User: My target is large ribosomal subunit protein mL53 from Fukomys damarensis: MAAAMARLGLRSIKEVRVQFCPFEKNVESTRTFLQAVSSEKVRSTNLNCTVIVDVRHDGSEPCVDVLFGDGHRLIMRSAHLTAQEMFVAFASHVQARSSAGNGEKSEAGTGR

The starting nanobody is: EVQLVESGGGLVQAGGSLRLSCVASGITIRNYFMAWYRQPPGNERDWVATIFGGGTKYADSVKGRFTVSRDNAKNTLYLQMNSLEPEDTATYYCWDFNNNIWGQGTLVTVSS

Predicted structure:
């Protein structure tokens, strides 16, 4: 799971916002996702990507919000997802941006 | 193995200052979500301060008096505590949210 994020990196991403209440039981997938995105290898793939951590103590459920460079937004209600499900969704959206690359030129030859 | 070791606690008079250290081994703590918590005698663990990347956040009860910082070269997290009050008496714990690892704690006693 984390290896997929390391391979794909943060290149198409403008911002990752991670919101959670650290003592709640429903934060394990959020913890695992944050661990992956905070690694030096992953962060170095895009030094312009902003990672924001919003720590709360009000009992609100965790949320991971990914803003892509093209304006698309992936919002994951991480209390309801396993870490694997989060990485699969993340990888799918990153690959969609890589394949779509510069769509006006043509998908052929540029999306690899 | 990942370990966090706190030090710097002790007995201090009200109005005094202490600097706590948390030395990490088995991981590099740069860019990790790290926090200080404290457990007053007979009470639950309370959040004190958080550091992630270049950002810091503080509990209202310690704002303006406590400062969290990180020395990446020494792989060490610090908590500078100024203007200490008897209510700050607690065992202080360093926490790595990414790996869910706690230190053993260091006792701070503030006398009137």
């Amino acid at each position: 799971m984390a290896a997929a994020m390391a391979r794909l990196g943060l290149r198409s991403i403008k911002e990752v916002r991670v919101q959670f209440c650290p003592f709640e039981k429903n934060v394990e997938s959020t913890r695992t996702f944050l661990q992956a995105v905070s690694s030096e290898k992953v962060r170095s793939t895009n030094l312009n990507c902003t990672v924001i951590v919003d720590v709360r103590h009000d009992g609100s459920e965790p949320c991971v919000d990914v803003l892509f460079g093209d304006g698309h937004r992936l919002i994951m209600r991480s209390a309801h997802l396993t870490a694997q499900e989060m990485f699969v969704a993340f990888a799918s959206h990153v690959q969609a941006r890589s394949s779509a690359g510069n769509g006006e030129k043509s998908e052929a030859g540029t999306g690899r | 193995e990942v370990q966090l070791v706190e030090s710097g606690g002790g007995l201090v008079q009200a109005g005094g200052s202490l600097r706590l250290s948390c030395v990490a081994s088995g991981i590099t703590i740069r860019n990790y979500f790290m926090a200080w918590y404290r457990q007053p005698p007979g009470n639950e663990r309370d959040w004190v301060a958080t550091i992630f990347g270049g950002g810091t956040k503080y509990a209202d009860s310690v704002k303006g008096r406590f400062t969290v910082s990180r020395d990446n070269a020494k792989n060490t997290l610090y908590l500078q505590m100024n203007s200490l009050e008897p209510e700050d008496t607690a065992t202080y714990y360093c926490w790595d949210f990414n790996n869910n690892i706690w230190g053993q704690g260091t006792l701070v006693t503030v006398s009137s």

How does it sit?

Expert: All structures and outcomes here come from computed interfaces, not measured affinities. Numbering is sequential along each chain, with no antibody scheme.

The binder's Phe33, Phe52 and Phe97 cover a hydrophobic patch formed by target Phe20, Leu34, Val51, Val53 and Val55. CDR3 also meets helical target residues Arg31, Gln35 and Ser38. Binder Tyr37 and Trp102 rest against target Phe23, while binder Arg30 and Lys57 form salt bridges with target Glu40 and Asp54, respectively. This design is our initial reference.

User: p.Phe97Val: keep or toss, for predicted binding?

Expert: Toss; predicted binding worsens. In CDR3, Phe97 lies against target Phe20, Arg31 and Leu34. The mutant cannot be placed reliably, but valine is plausibly too short to fill that space.

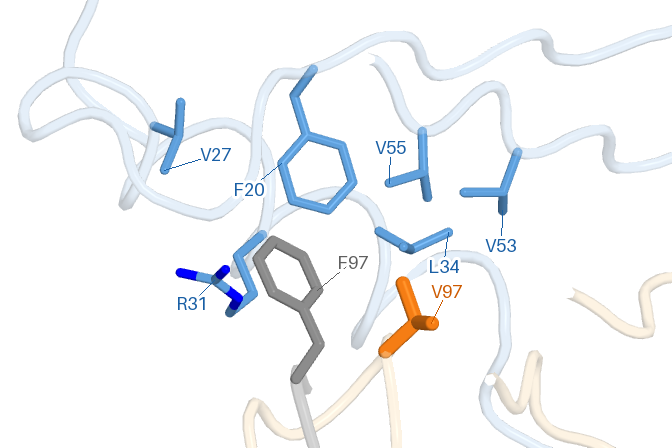
p.Phe97Val near target Phe20, Arg31 and Leu34, with the old side chain gray, the new one orange and target residues blue. In every panel, a dashed line is a polar contact in that particular model; the text follows the consensus of the predictions, so the two can differ.

User: How does predicted binding shift, if at all, with p.Phe33Asp/p.Thr50Ser/p.Phe97Glu/p.Asn98Leu?

Expert: It is predicted to shift downward, with no dependable pose. Two rings on the hydrophobic patch become acids, probably costly to bury, and Asn98's side-chain hydrogen bonding is removed. No single edit can be blamed.

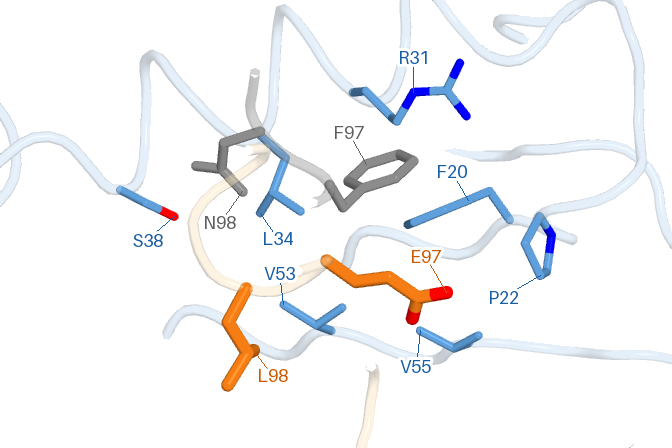
p.Phe97Glu/p.Asn98Leu near target Phe20, Leu34 and Ser38.

User: Does modelled binding survive p.Phe33Leu intact?

Expert: Yes, and it improves in the model, so this mutant becomes the reference. Leucine in CDR1 touches the same target residues as phenylalanine: Phe20, Leu34, Val53 and Val55. Binder Asn98 trades its hydrogen bond to target Ser38 for a backbone one to Gln35. Leucine may fit more comfortably, though the contacts don't settle why.

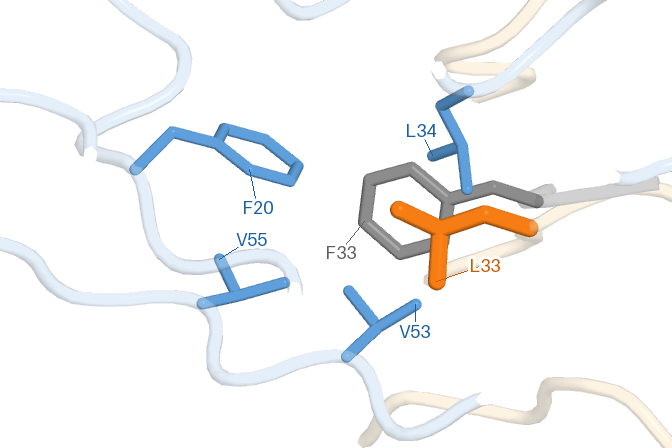
p.Phe33Leu with target Phe20, Leu34, Val53 and Val55.

User: Going by the predictions, keep or toss p.Arg30Lys/p.Leu33Ile/p.Thr50Ser/p.Asn98Asp?

Expert: Toss; predicted binding worsens sharply, and the pose is uncertain. Arg30 and Thr50 only graze the target in the reference, so likelier causes are isoleucine's different branching on the patch or a new charge beside target Gln35.

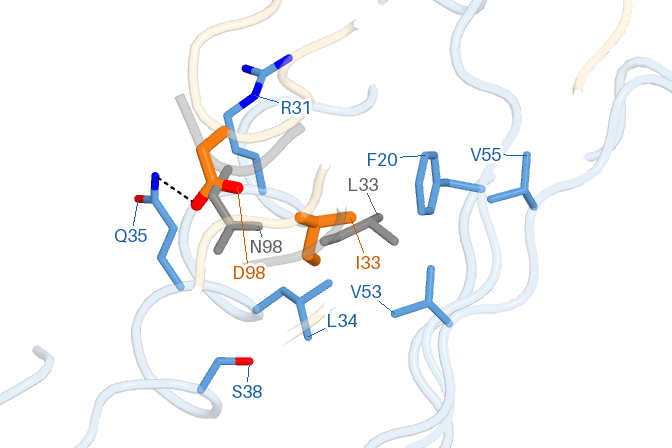
p.Leu33Ile/p.Asn98Asp near target Phe20, Gln35 and Val53.

User: Which way does predicted binding move with p.Thr28Asn/p.Phe52Leu/p.Gly53Leu/p.Asn99Ser?

Expert: Downward, the model says. Of these residues, only CDR2's Phe52 makes substantial contact, with target Leu34, Ser38, Val51 and Val53. Shrinking it might matter, but without a trustworthy pose the cause stays open.

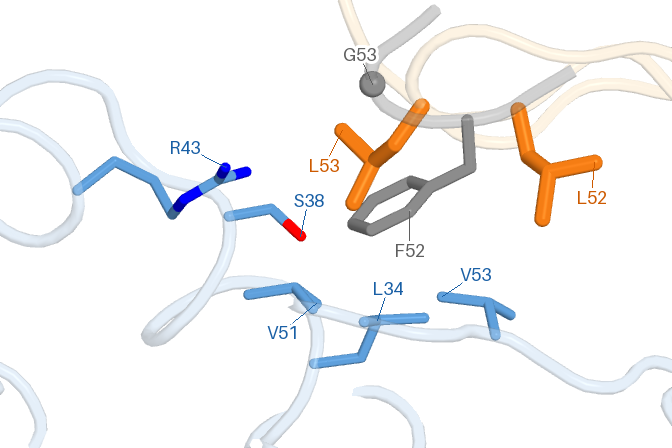
p.Phe52Leu/p.Gly53Leu near target Arg43, Val51 and Val53.

User: Does predicted binding come through p.Phe52Leu/p.Asn98Phe/p.Asn99Thr/p.Asn100Glu intact?

Expert: Yes, predicted binding is about the same, so the reference stays. Leu52 retains only target Val53, and Thr99 makes no lasting contact. However, Phe98 reaches target Leu34 as well as Gln35, and Glu100 forms a salt bridge with target Arg31, albeit near the like-charged Glu28. Gains and losses may cancel.

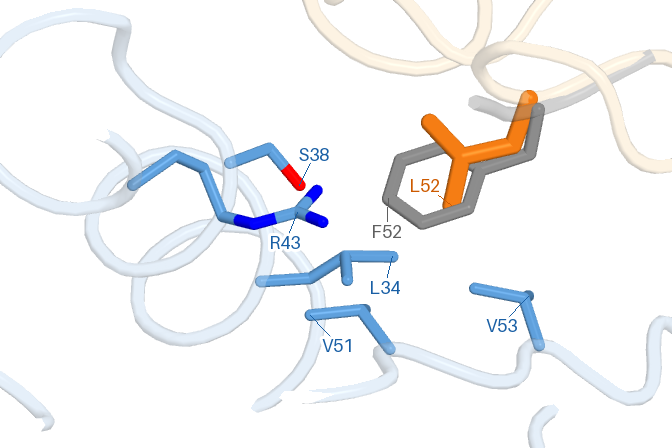
p.Phe52Leu with target Leu34, Ser38, Val51 and Val53.

User: p.Asn31Tyr/p.Gly53Leu/p.Asn98Phe/p.Asn100Glu: keep or toss, by the model?

Expert: Keep; predicted binding improves greatly, making this the reference. Tyr31 preserves asparagine's hydrogen bond to target Glu40 and also leans against it. Leu53 reaches target Arg43, where glycine made no steady contact. Phe98 covers target Leu34 and Gln35, and Glu100 pairs with target Arg31. Binder Phe97 shifts from target Leu34 toward Val55. The wider coverage probably helps, but the credit belongs to the set.

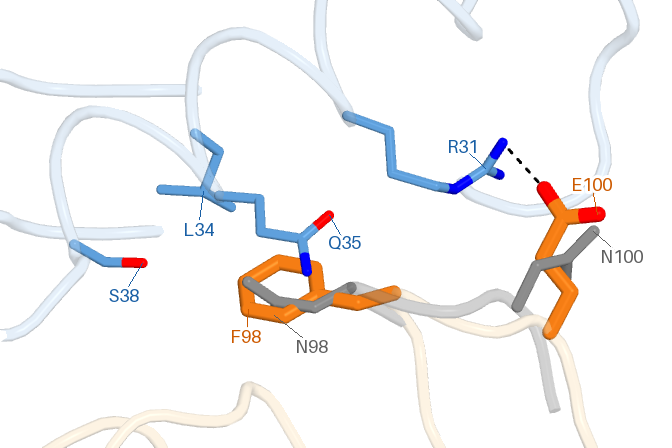
p.Asn98Phe/p.Asn100Glu with target Arg31, Leu34 and Gln35.

User: Can you tell me how predicted binding shifts with p.Phe98Asp?

Expert: It is expected to fall steeply. Aspartate still touches target Gln35 but loses Leu34, and binder Phe97 slips off target Val55. This lone edit suggests that the helix face suits a large nonpolar side chain much better than a small acid.

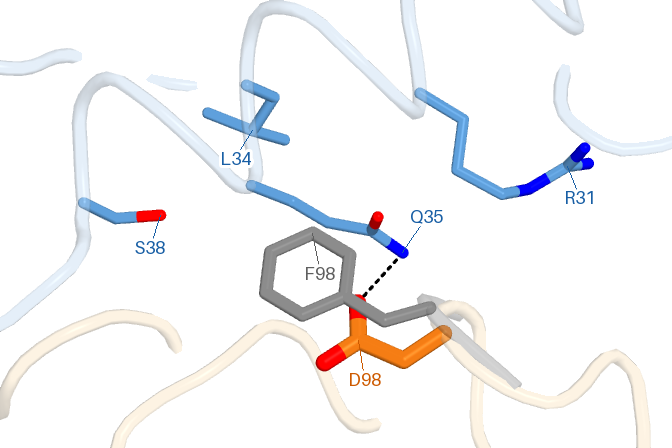
p.Phe98Asp with target Leu34, Gln35 and Ser38.

User: Does modelled binding withstand p.Tyr32Phe/p.Thr50Val/p.Trp95Ile/p.Phe97Trp?

Expert: No, it weakens greatly in the model. Val50 settles against target Val55, and Trp97 trades that residue for target Val27 and Arg31. But Ile95 loses tryptophan's contact with target Phe23, and binder Trp102 and Tyr37 let go of target Phe23 and His57, respectively. That edge of the interface seems to lift.

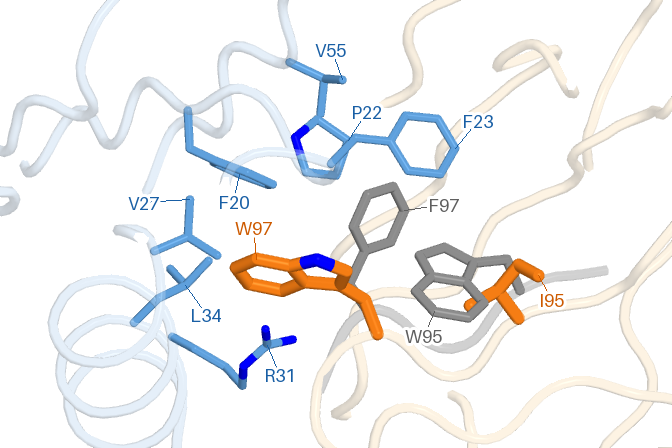
p.Trp95Ile/p.Phe97Trp near target Phe20, Phe23 and Val27.

User: Keep or toss p.Leu33Ile/p.Thr50Met/p.Trp95Leu/p.Phe97Ile, for predicted binding?

Expert: Toss; predicted binding is far poorer, with no reliable placement. The rings facing target Phe20, Pro22 and Phe23 both give way to smaller aliphatic groups, suggesting that hydrophobicity without the right shape is insufficient.

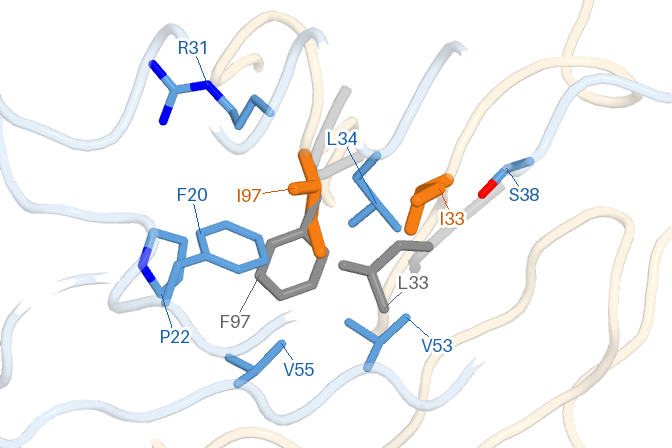
p.Leu33Ile/p.Phe97Ile near target Phe20, Pro22 and Val53.

User: Does p.Gly55Ser shift predicted binding at all?

Expert: It doesn't shift appreciably in the model. Neither glycine nor serine at this CDR2 position steadily touches the target, and the reference is unchanged.

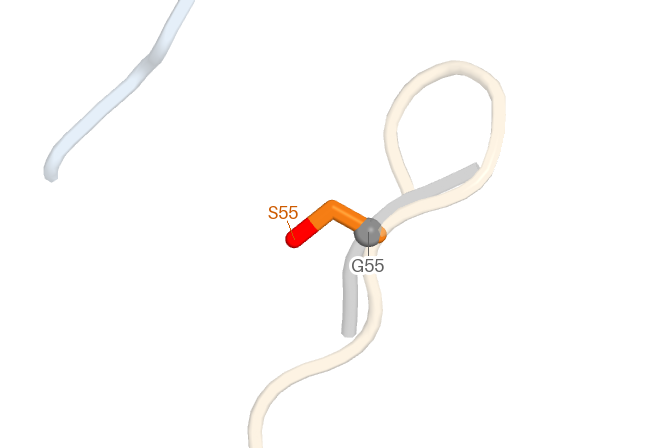
p.Gly55Ser, with no target residue close enough to draw.

User: Is predicted binding intact after p.Tyr31Lys/p.Leu33Tyr/p.Phe52Tyr/p.Glu100Asn?

Expert: No, it is predicted to weaken severely. The pose is unresolved, but the edits remove the ring beside target Glu40 and the charge pairing with target Arg31, and could press hydroxyls into the hydrophobic patch.

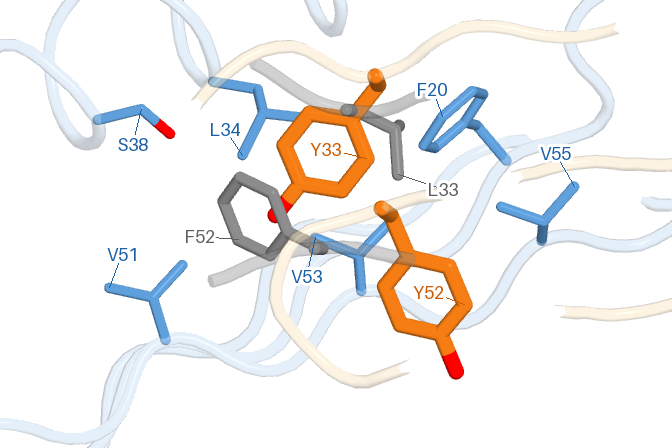
p.Leu33Tyr/p.Phe52Tyr near target Phe20, Leu34 and Val53.

User: p.Tyr31Asn/p.Tyr32Phe/p.Phe52Ile/p.Phe98Pro: keep or toss, on the predictions?

Expert: Toss; expected binding drops heavily, and no convincing pose emerges. Rings that cover target Glu40, Leu34 and Gln35 disappear, and proline may also distort CDR3.

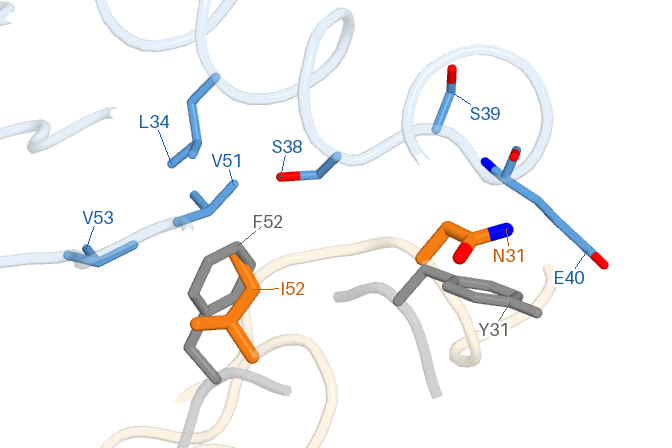
p.Tyr31Asn/p.Phe52Ile near target Glu40, Val51 and Val53.

User: How does modelled binding shift with p.Tyr31His/p.Leu33Ile/p.Phe52Val/p.Phe97Tyr?

Expert: Far downward, by prediction. His31 touches target Glu40 without tyrosine's hydrogen bond. Ile33 loses target Phe20, Val52 keeps only target Val53, and Tyr97 loses target Pro22. Contact thins at each edited position, and the losses probably add up.

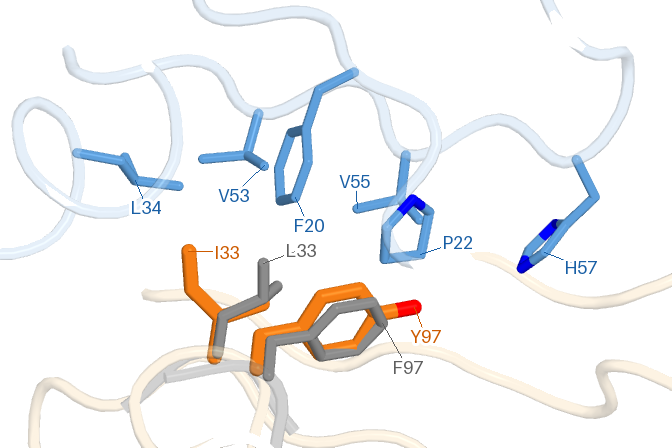
p.Leu33Ile/p.Phe97Tyr near target Phe20, Pro22 and Val53.

User: Does predicted binding survive p.Tyr31Asp/p.Tyr32Leu/p.Leu33Phe/p.Phe52Glu?

Expert: No, it weakens drastically in the model, leaving the placement in doubt. Asp31 could repel target Glu40, and Glu52 would bring charge onto target Val51 and Val53.

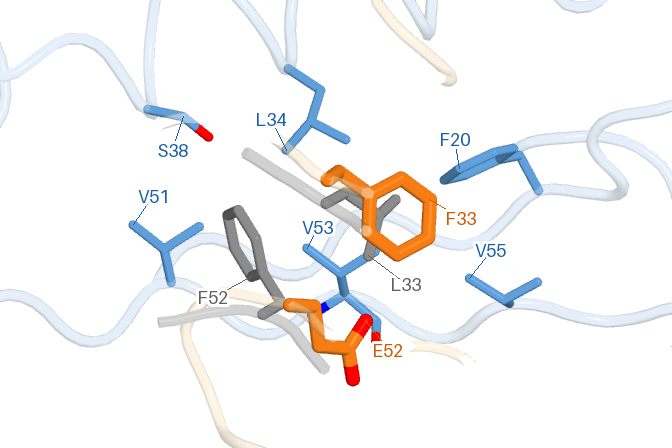
p.Leu33Phe/p.Phe52Glu near target Phe20, Val51 and Val53.

User: Keep or toss p.Tyr32His/p.Phe52Leu/p.Gly54Glu/p.Gly55Ser, for predicted binding?

Expert: Keep; predicted binding improves, giving a new reference. Leu52 holds only target Val53, but binder Leu53 now reaches target Val51 and binder Phe98 reaches target Ser38, both contacts that Phe52 gives up. Ser55 brushes the target's Val51 and Val53, while His32 and Glu54 make no stable contact. Neighbors appear to fill the vacated space, though that doesn't fully explain the gain.

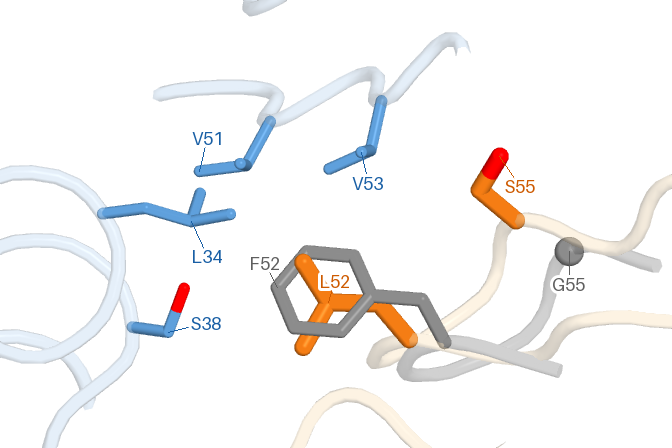
p.Phe52Leu/p.Gly55Ser with target Ser38, Val51 and Val53.

User: Which design is best overall?

Expert: That last mutant, whose interface is confidently modelled and whose predicted binding far exceeds the starting design's. Its sequence is: EVQLVESGGGLVQAGGSLRLSCVASGITIRYHLMAWYRQPPGNERDWVATILLESTKYADSVKGRFTVSRDNAKNTLYLQMNSLEPEDTATYYCWDFFNEIWGQGTLVTVSS

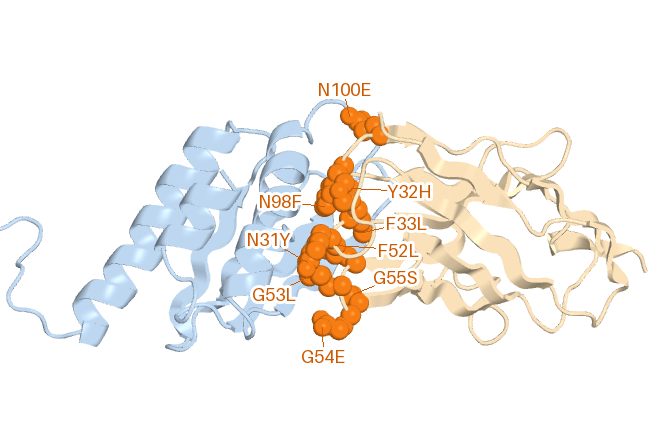
The final complex, with the target pale blue, the binder pale orange and side chains that differ from the start as orange spheres.

User: What does this target want from a binder?

Expert: The predictions favor nonpolar side chains that fit its hydrophobic patch: binder Leu33 against target Phe20 and Val53, Phe97 against target Pro22 and Val55, and Phe98 against target Leu34, Gln35 and Ser38. Single edits support these choices most directly. Binder position 52 can be phenylalanine or, with suitable neighbors, leucine.

Around the rim, with less isolated evidence, they favor binder Tyr31 beside target Glu40, Leu53 against target Arg43 and Val51, and Glu100 paired with target Arg31. Binder Tyr37, Trp47, Trp95 and Trp102 supply aromatic cover for target Phe23 and His57.

They disfavor acids on the hydrophobic patch and shrinking binder Phe97 or Phe98. Every mutant with isoleucine at binder position 33 or without Trp95 also fares poorly, though always alongside other edits.